Biochemist: The target is acyl carrier protein from Cognatishimia: MTDNTSSVATWPEDLEPEKLDQIIAIIAKEGMVDIESVTPGATLESLSIASVDVVSILMAVEEDLGIYVPIDNELAAAKNLSEFIAKIASQGDGESDAGSPAAI

The starting design is an 81-residue minibinder: MSREEYYRRFYEFLKSQDFRTDDEFLEKLLGDIYEELLRILTEFFPDGDKLTEEEEEKLERLIKAFEFLAEVKDKKRRRRN

How does it sit?

Structural biologist: Its second and third helices face the target. Binder Phe25 and Leu26 rest on target Ile71, while binder Leu29, Ile33, Leu62, Ala65, Phe68 and Leu69 cover the patch around target Val52 and Val55. Binder Asp32 hydrogen-bonds to target Ser51. However plausible, all these structures and outcomes are computed, not measured.

Biochemist: What does Arg61→Val do to the binder?

Structural biologist: It comes out behind in the prediction. Arginine forms salt bridges with target Glu30 and Asp53 and hydrogen-bonds to Ser56 and the Glu30 backbone. Short, uncharged valine makes no lasting contact, and the binder sits differently, suggesting that a polar anchor is lost.

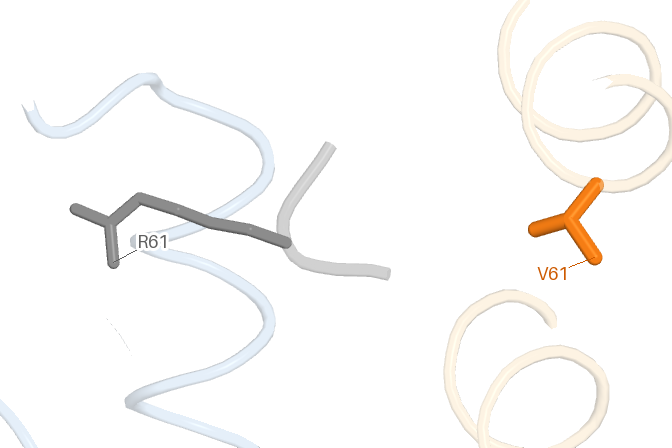
Arg61→Val, with the old binder overlaid on the new pose, old side chain gray and new orange; target residues, otherwise blue, are too distant to draw. Only one of the repeated predictions is pictured each time, with dashes for its possible hydrogen bonds; the text follows the consensus of the predictions, so the two can differ.

Biochemist: And Phe68→Tyr/Lys75→Arg?

Structural biologist: The prediction is about level. Tyrosine keeps phenylalanine's contacts with target Val55 and Met59, adds Leu58 and hydrogen-bonds to Glu62. Unlike the lysine, Arg75 pairs with target Glu62 and lies against target Tyr68. These extra contacts bring no clear benefit, so the starting design remains the incumbent.

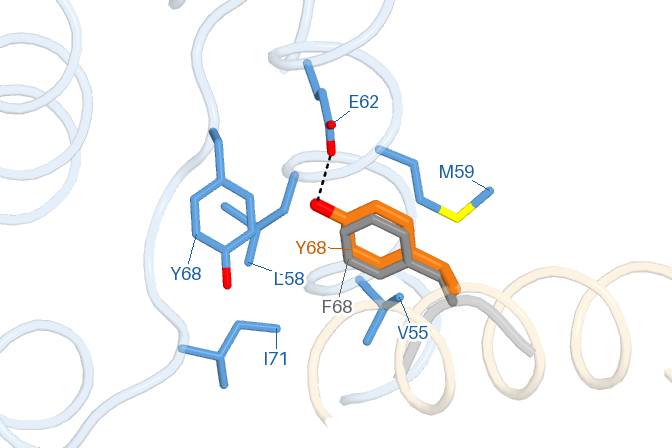
Phe68→Tyr beside target Val55, Leu58, Met59 and Glu62.

Biochemist: What about Leu29→Ala/Val72→Met/Asp74→Glu?

Structural biologist: That mutant is a far poorer predicted binder. Alanine gives up leucine's packing against target Ser51 and Val55. Met72 spreads over target Tyr68, Pro70 and Ile71, while binder position 74 stays out of contact. Losing the leucine is a plausible cause, though it isn't isolated.

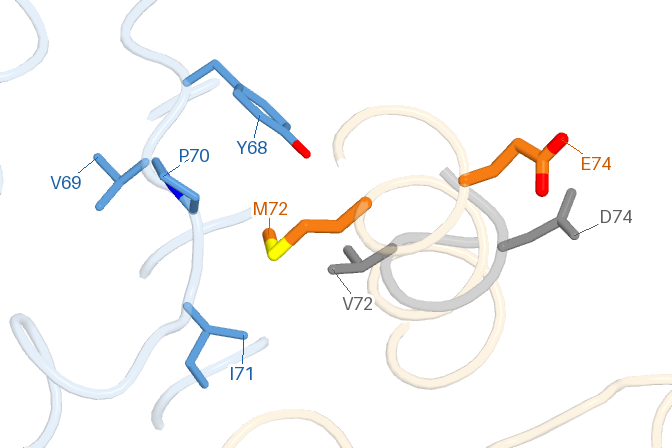
Val72→Met/Asp74→Glu with target Tyr68, Pro70 and Ile71.

Biochemist: How does Leu26→Arg/Leu29→Phe fare?

Structural biologist: It falls far behind in the prediction, with no reliable placement on the target. The leucines ordinarily touch target Ile71, Ser51 and Val55. A charge or a bulky ring may fit that largely nonpolar surface badly.

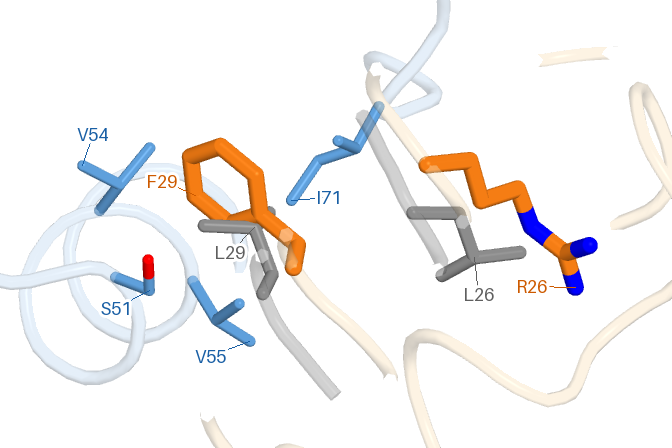
Leu26→Arg/Leu29→Phe with target Ser51, Val54, Val55 and Ile71.

Biochemist: And Phe68→Tyr/Lys75→Arg/Lys76→Met?

Structural biologist: This is a better predicted binder and becomes the incumbent. Binder Tyr68 and Arg75 again engage target Glu62. Where Lys76 hydrogen-bonds to the backbone of target Ile71, methionine lies along Pro70, Ile71 and Asp72. Since the other two changes together are neutral, Met76 makes the difference in this background, probably because its flexible, nonpolar chain fits that loop.

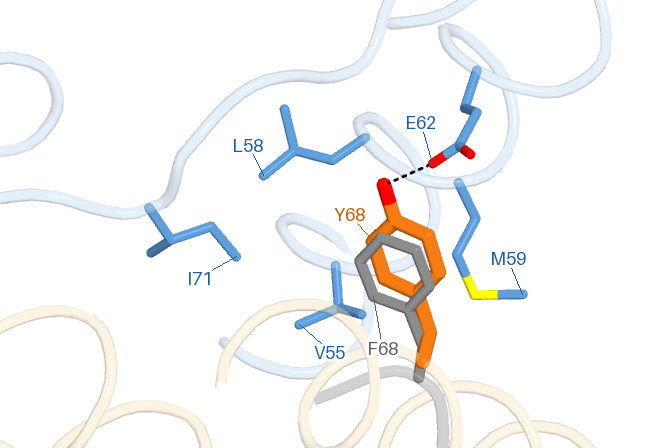
Phe68→Tyr near target Val55, Leu58, Met59 and Glu62.

Biochemist: What happens with Arg61→Lys?

Structural biologist: Predicted binding is about unchanged, so the incumbent stays. Lysine keeps the packing against target Val52 and the salt bridge to Asp53, but loses Glu30 and Ser56. Given valine's result, a long, positive side chain seems to be what matters.

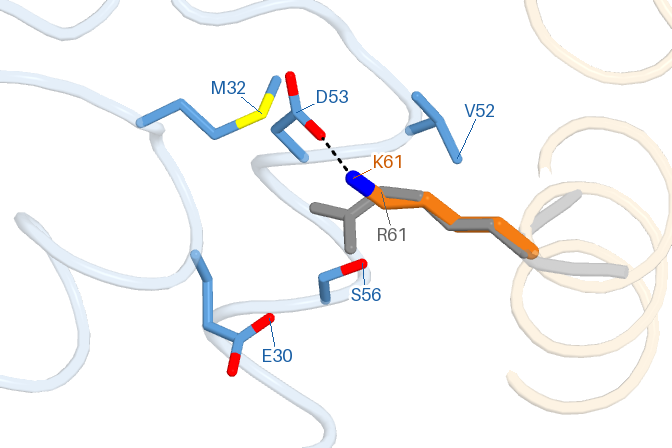
Arg61→Lys with target Glu30, Val52, Asp53 and Ser56.

Biochemist: And Lys58→Arg/Val72→Met?

Structural biologist: The pair comes out ahead in the prediction and is carried forward. Arg58 only grazes target Ala50, Val52 and Asp53, where lysine has no stable contact. Met72 keeps valine's contacts with target Tyr68 and Ile71 and adds Pro70, although binder Leu29 and Ile33 slip off target Val55. Fuller loop coverage may help, but neither change can claim sole credit.

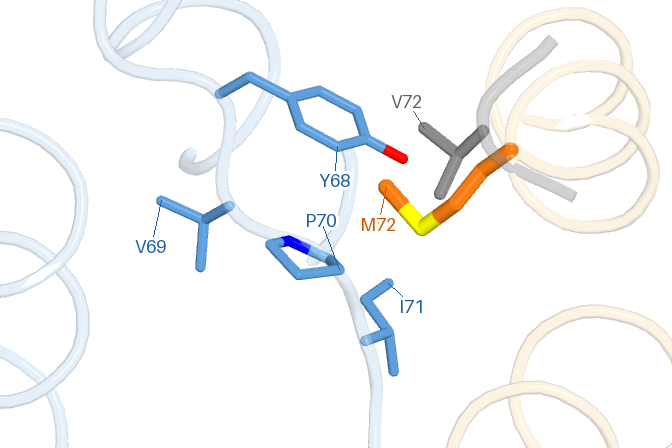
Val72→Met beside target Tyr68, Val69, Pro70 and Ile71.

Biochemist: What does Pro46→Val do?

Structural biologist: It gives a better predicted binder, the new incumbent. Neither residue holds a contact with the target, and although binder Met76 gains packing against target Ile71, contacts hardly explain the result. Replacing proline might steady the binder's second helix.

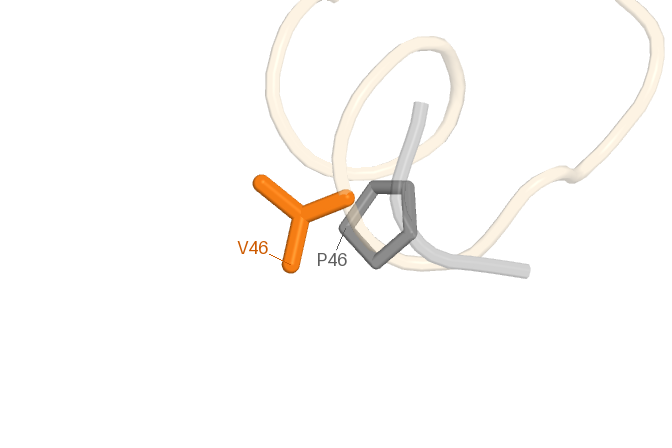
Pro46→Val, with no target residue near enough to draw.

Biochemist: How about Asp23→Ser/Leu29→Ala/Arg61→Lys?

Structural biologist: The prediction puts it far behind. Ser23 gains a hydrogen bond to the backbone of target Ile71, but Ala29 loses that isoleucine and merely brushes target Ser51. Binder Met76 also loses target Pro70 and Ile71. Lys61 alone is tolerated earlier, so suspicion again falls on shortening Leu29.

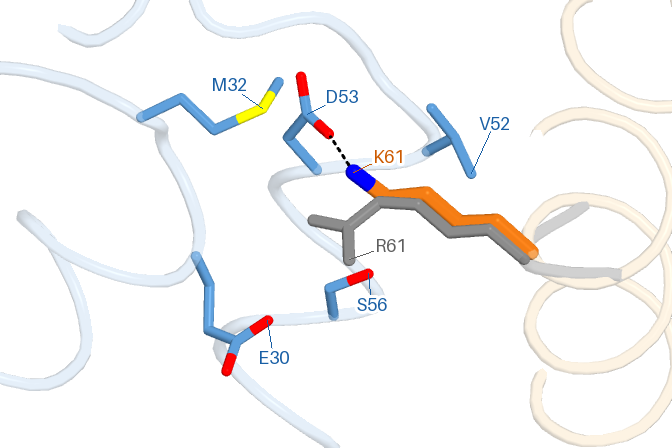
Arg61→Lys near target Glu30, Val52, Asp53 and Ser56.

Biochemist: And Leu69→Trp?

Structural biologist: A far poorer predicted binder. Leucine sits against target Val55, whereas tryptophan finds no lasting contact, and binder Met76 leaves the target loop. The large ring probably cannot fit without disturbing its neighbors.

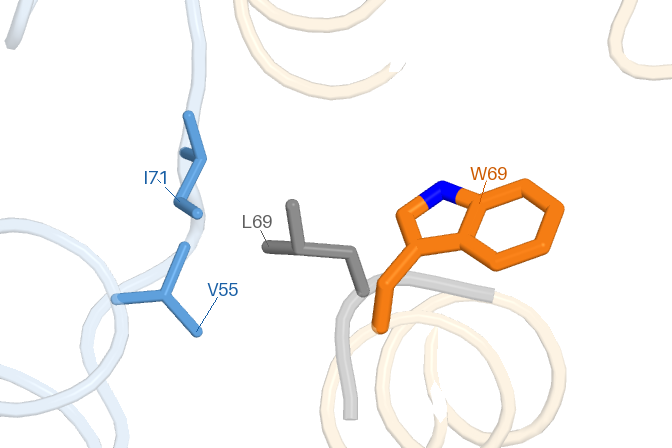
Leu69→Trp with target Val55 and Ile71.

Biochemist: What does Arg61→Lys do in this incumbent?

Structural biologist: It comes out roughly even in the prediction, and arginine stays. Lysine again holds target Val52 and Asp53, so the bonds to Glu30 and Ser56 look dispensable.

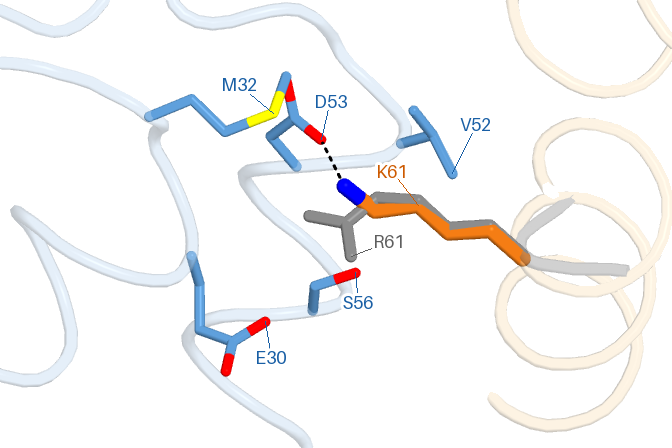
Arg61→Lys beside target Glu30, Val52, Asp53 and Ser56.

Biochemist: And Met76→Val?

Structural biologist: That mutant comes out behind in the prediction. Methionine's packing along target Pro70, Ile71 and Asp72 disappears. Valine is nonpolar too, so the position apparently needs reach as well.

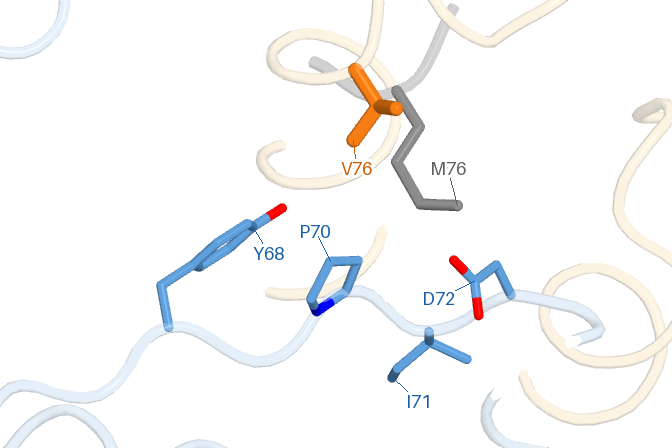
Met76→Val with target Tyr68, Pro70, Ile71 and Asp72.

Biochemist: What about Leu62→Met/Ala65→Ile/Tyr68→Gln?

Structural biologist: It is a much poorer predicted binder, with no trustworthy pose. In the incumbent, these positions cover target Val52, Val55 and Met59. Isoleucine could crowd alanine's space, and glutamine removes an aromatic face, but their effects cannot be separated from methionine's.

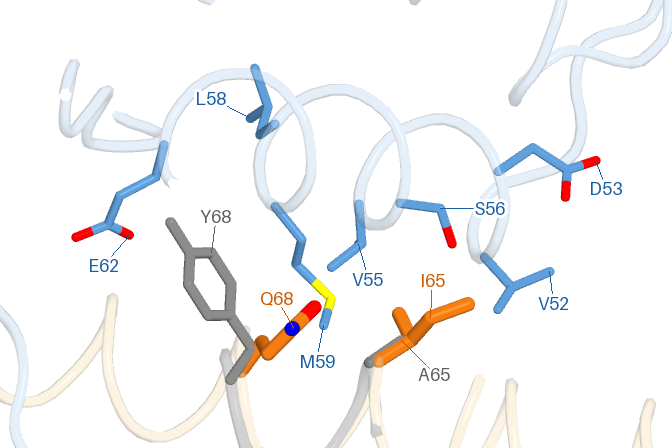
Ala65→Ile/Tyr68→Gln, overlaid on the earlier design's pose, with target Val52, Val55, Met59 and Glu62.

Biochemist: And Leu26→Val/Tyr68→Glu/Glu71→Asp?

Structural biologist: This lands far behind in the prediction. Val26 still touches target Ile71, and binder position 71 remains unengaged. Glu68 keeps target Met59 but loses Val55, and puts a negative charge beside target Glu62, where tyrosine offers a hydrogen bond. Repulsion and lost packing are the likely culprits.

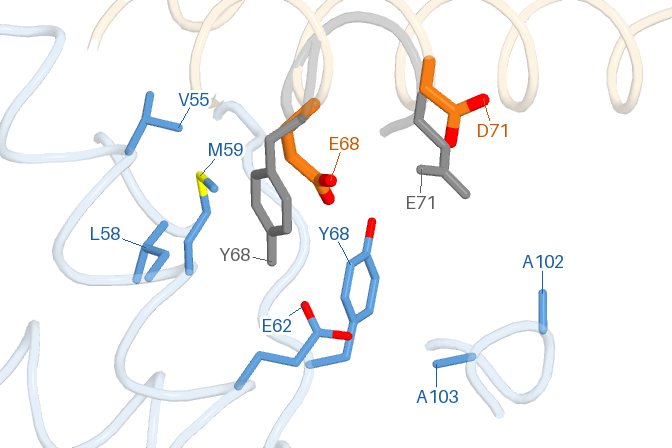
Tyr68→Glu/Glu71→Asp with target Val55, Leu58, Met59 and Glu62.

Biochemist: How does Phe25→Ala/Arg61→Lys/Glu71→Asp do?

Structural biologist: It makes a poorer predicted binder. Phenylalanine lies against target Ile71 and Ala76, which alanine scarcely reaches. Lys61 behaves as before and Asp71 has no steady target partner, so the missing ring is the likeliest explanation.

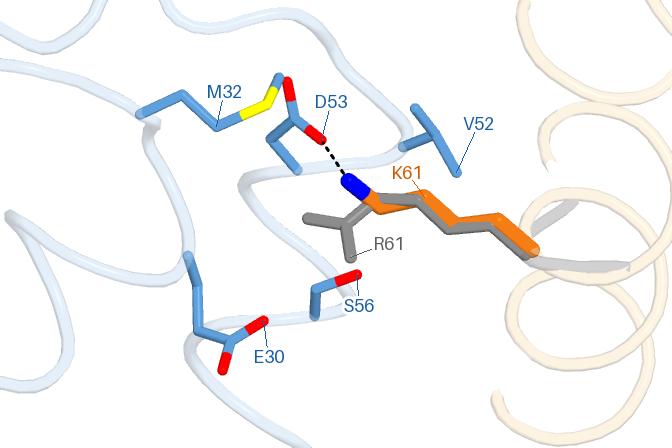
Arg61→Lys alongside target Glu30, Val52, Asp53 and Ser56.

Biochemist: And Glu60→Asp/Arg61→Lys?

Structural biologist: The mutant roughly ties with the incumbent in the prediction and isn't kept. Neither acid at binder position 60 engages the target, and lysine preserves the salt bridge to target Asp53.

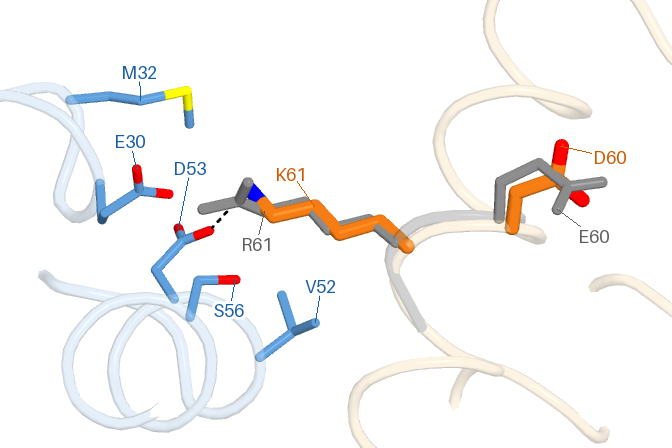
Glu60→Asp/Arg61→Lys with target Glu30, Val52, Asp53 and Ser56.

Biochemist: What about Asp22→Glu/Arg61→Lys?

Structural biologist: Predicted binding is much the same, and the incumbent stands. Asp22, in a binder loop, only skims target Asn73, so glutamate has little to lose. Lys61 again pairs with target Asp53.

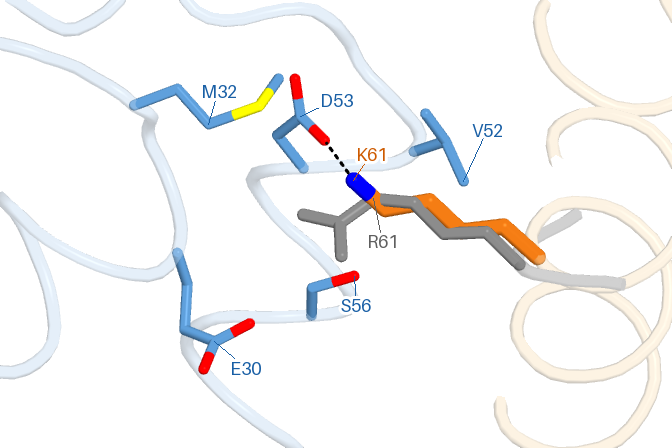
Arg61→Lys shown with target Glu30, Met32, Val52 and Asp53.

Biochemist: Which design is best overall?

Structural biologist: The one carrying Pro46→Val/Lys58→Arg/Phe68→Tyr/Val72→Met/Lys75→Arg/Lys76→Met, a far better predicted binder than the start, with a confidently modelled interface: MSREEYYRRFYEFLKSQDFRTDDEFLEKLLGDIYEELLRILTEFFVDGDKLTEEEEERLERLIKAFEYLAEMKDRMRRRRN

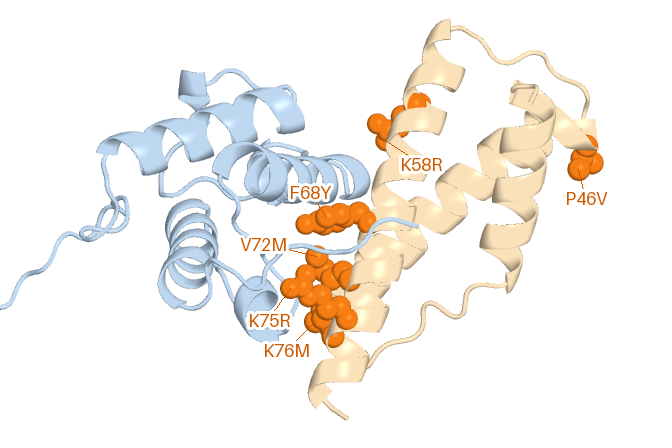
The final complex, target pale blue and binder pale orange, with side chains that differ from the start as orange spheres.

Biochemist: So what does this target want from a binder?

Structural biologist: The predictions favor nonpolar coverage of target Val52, Val55, Met59 and the loop around Ile71. On the binder, that means Phe25, leucines at 26, 29, 62 and 69, and long, flexible side chains at 72 and 76, with the clearest evidence for Met76. They also favor arginine or lysine at binder position 61, facing target Asp53, an aromatic ring at binder position 68, and valine over proline at 46, away from the interface.

They disfavor valine at binder positions 61 or 76 and tryptophan at 69. Less certainly, because these come bundled with other changes, they argue against shrinking Phe25 or Leu29 to alanine and against placing an acid beside target Glu62.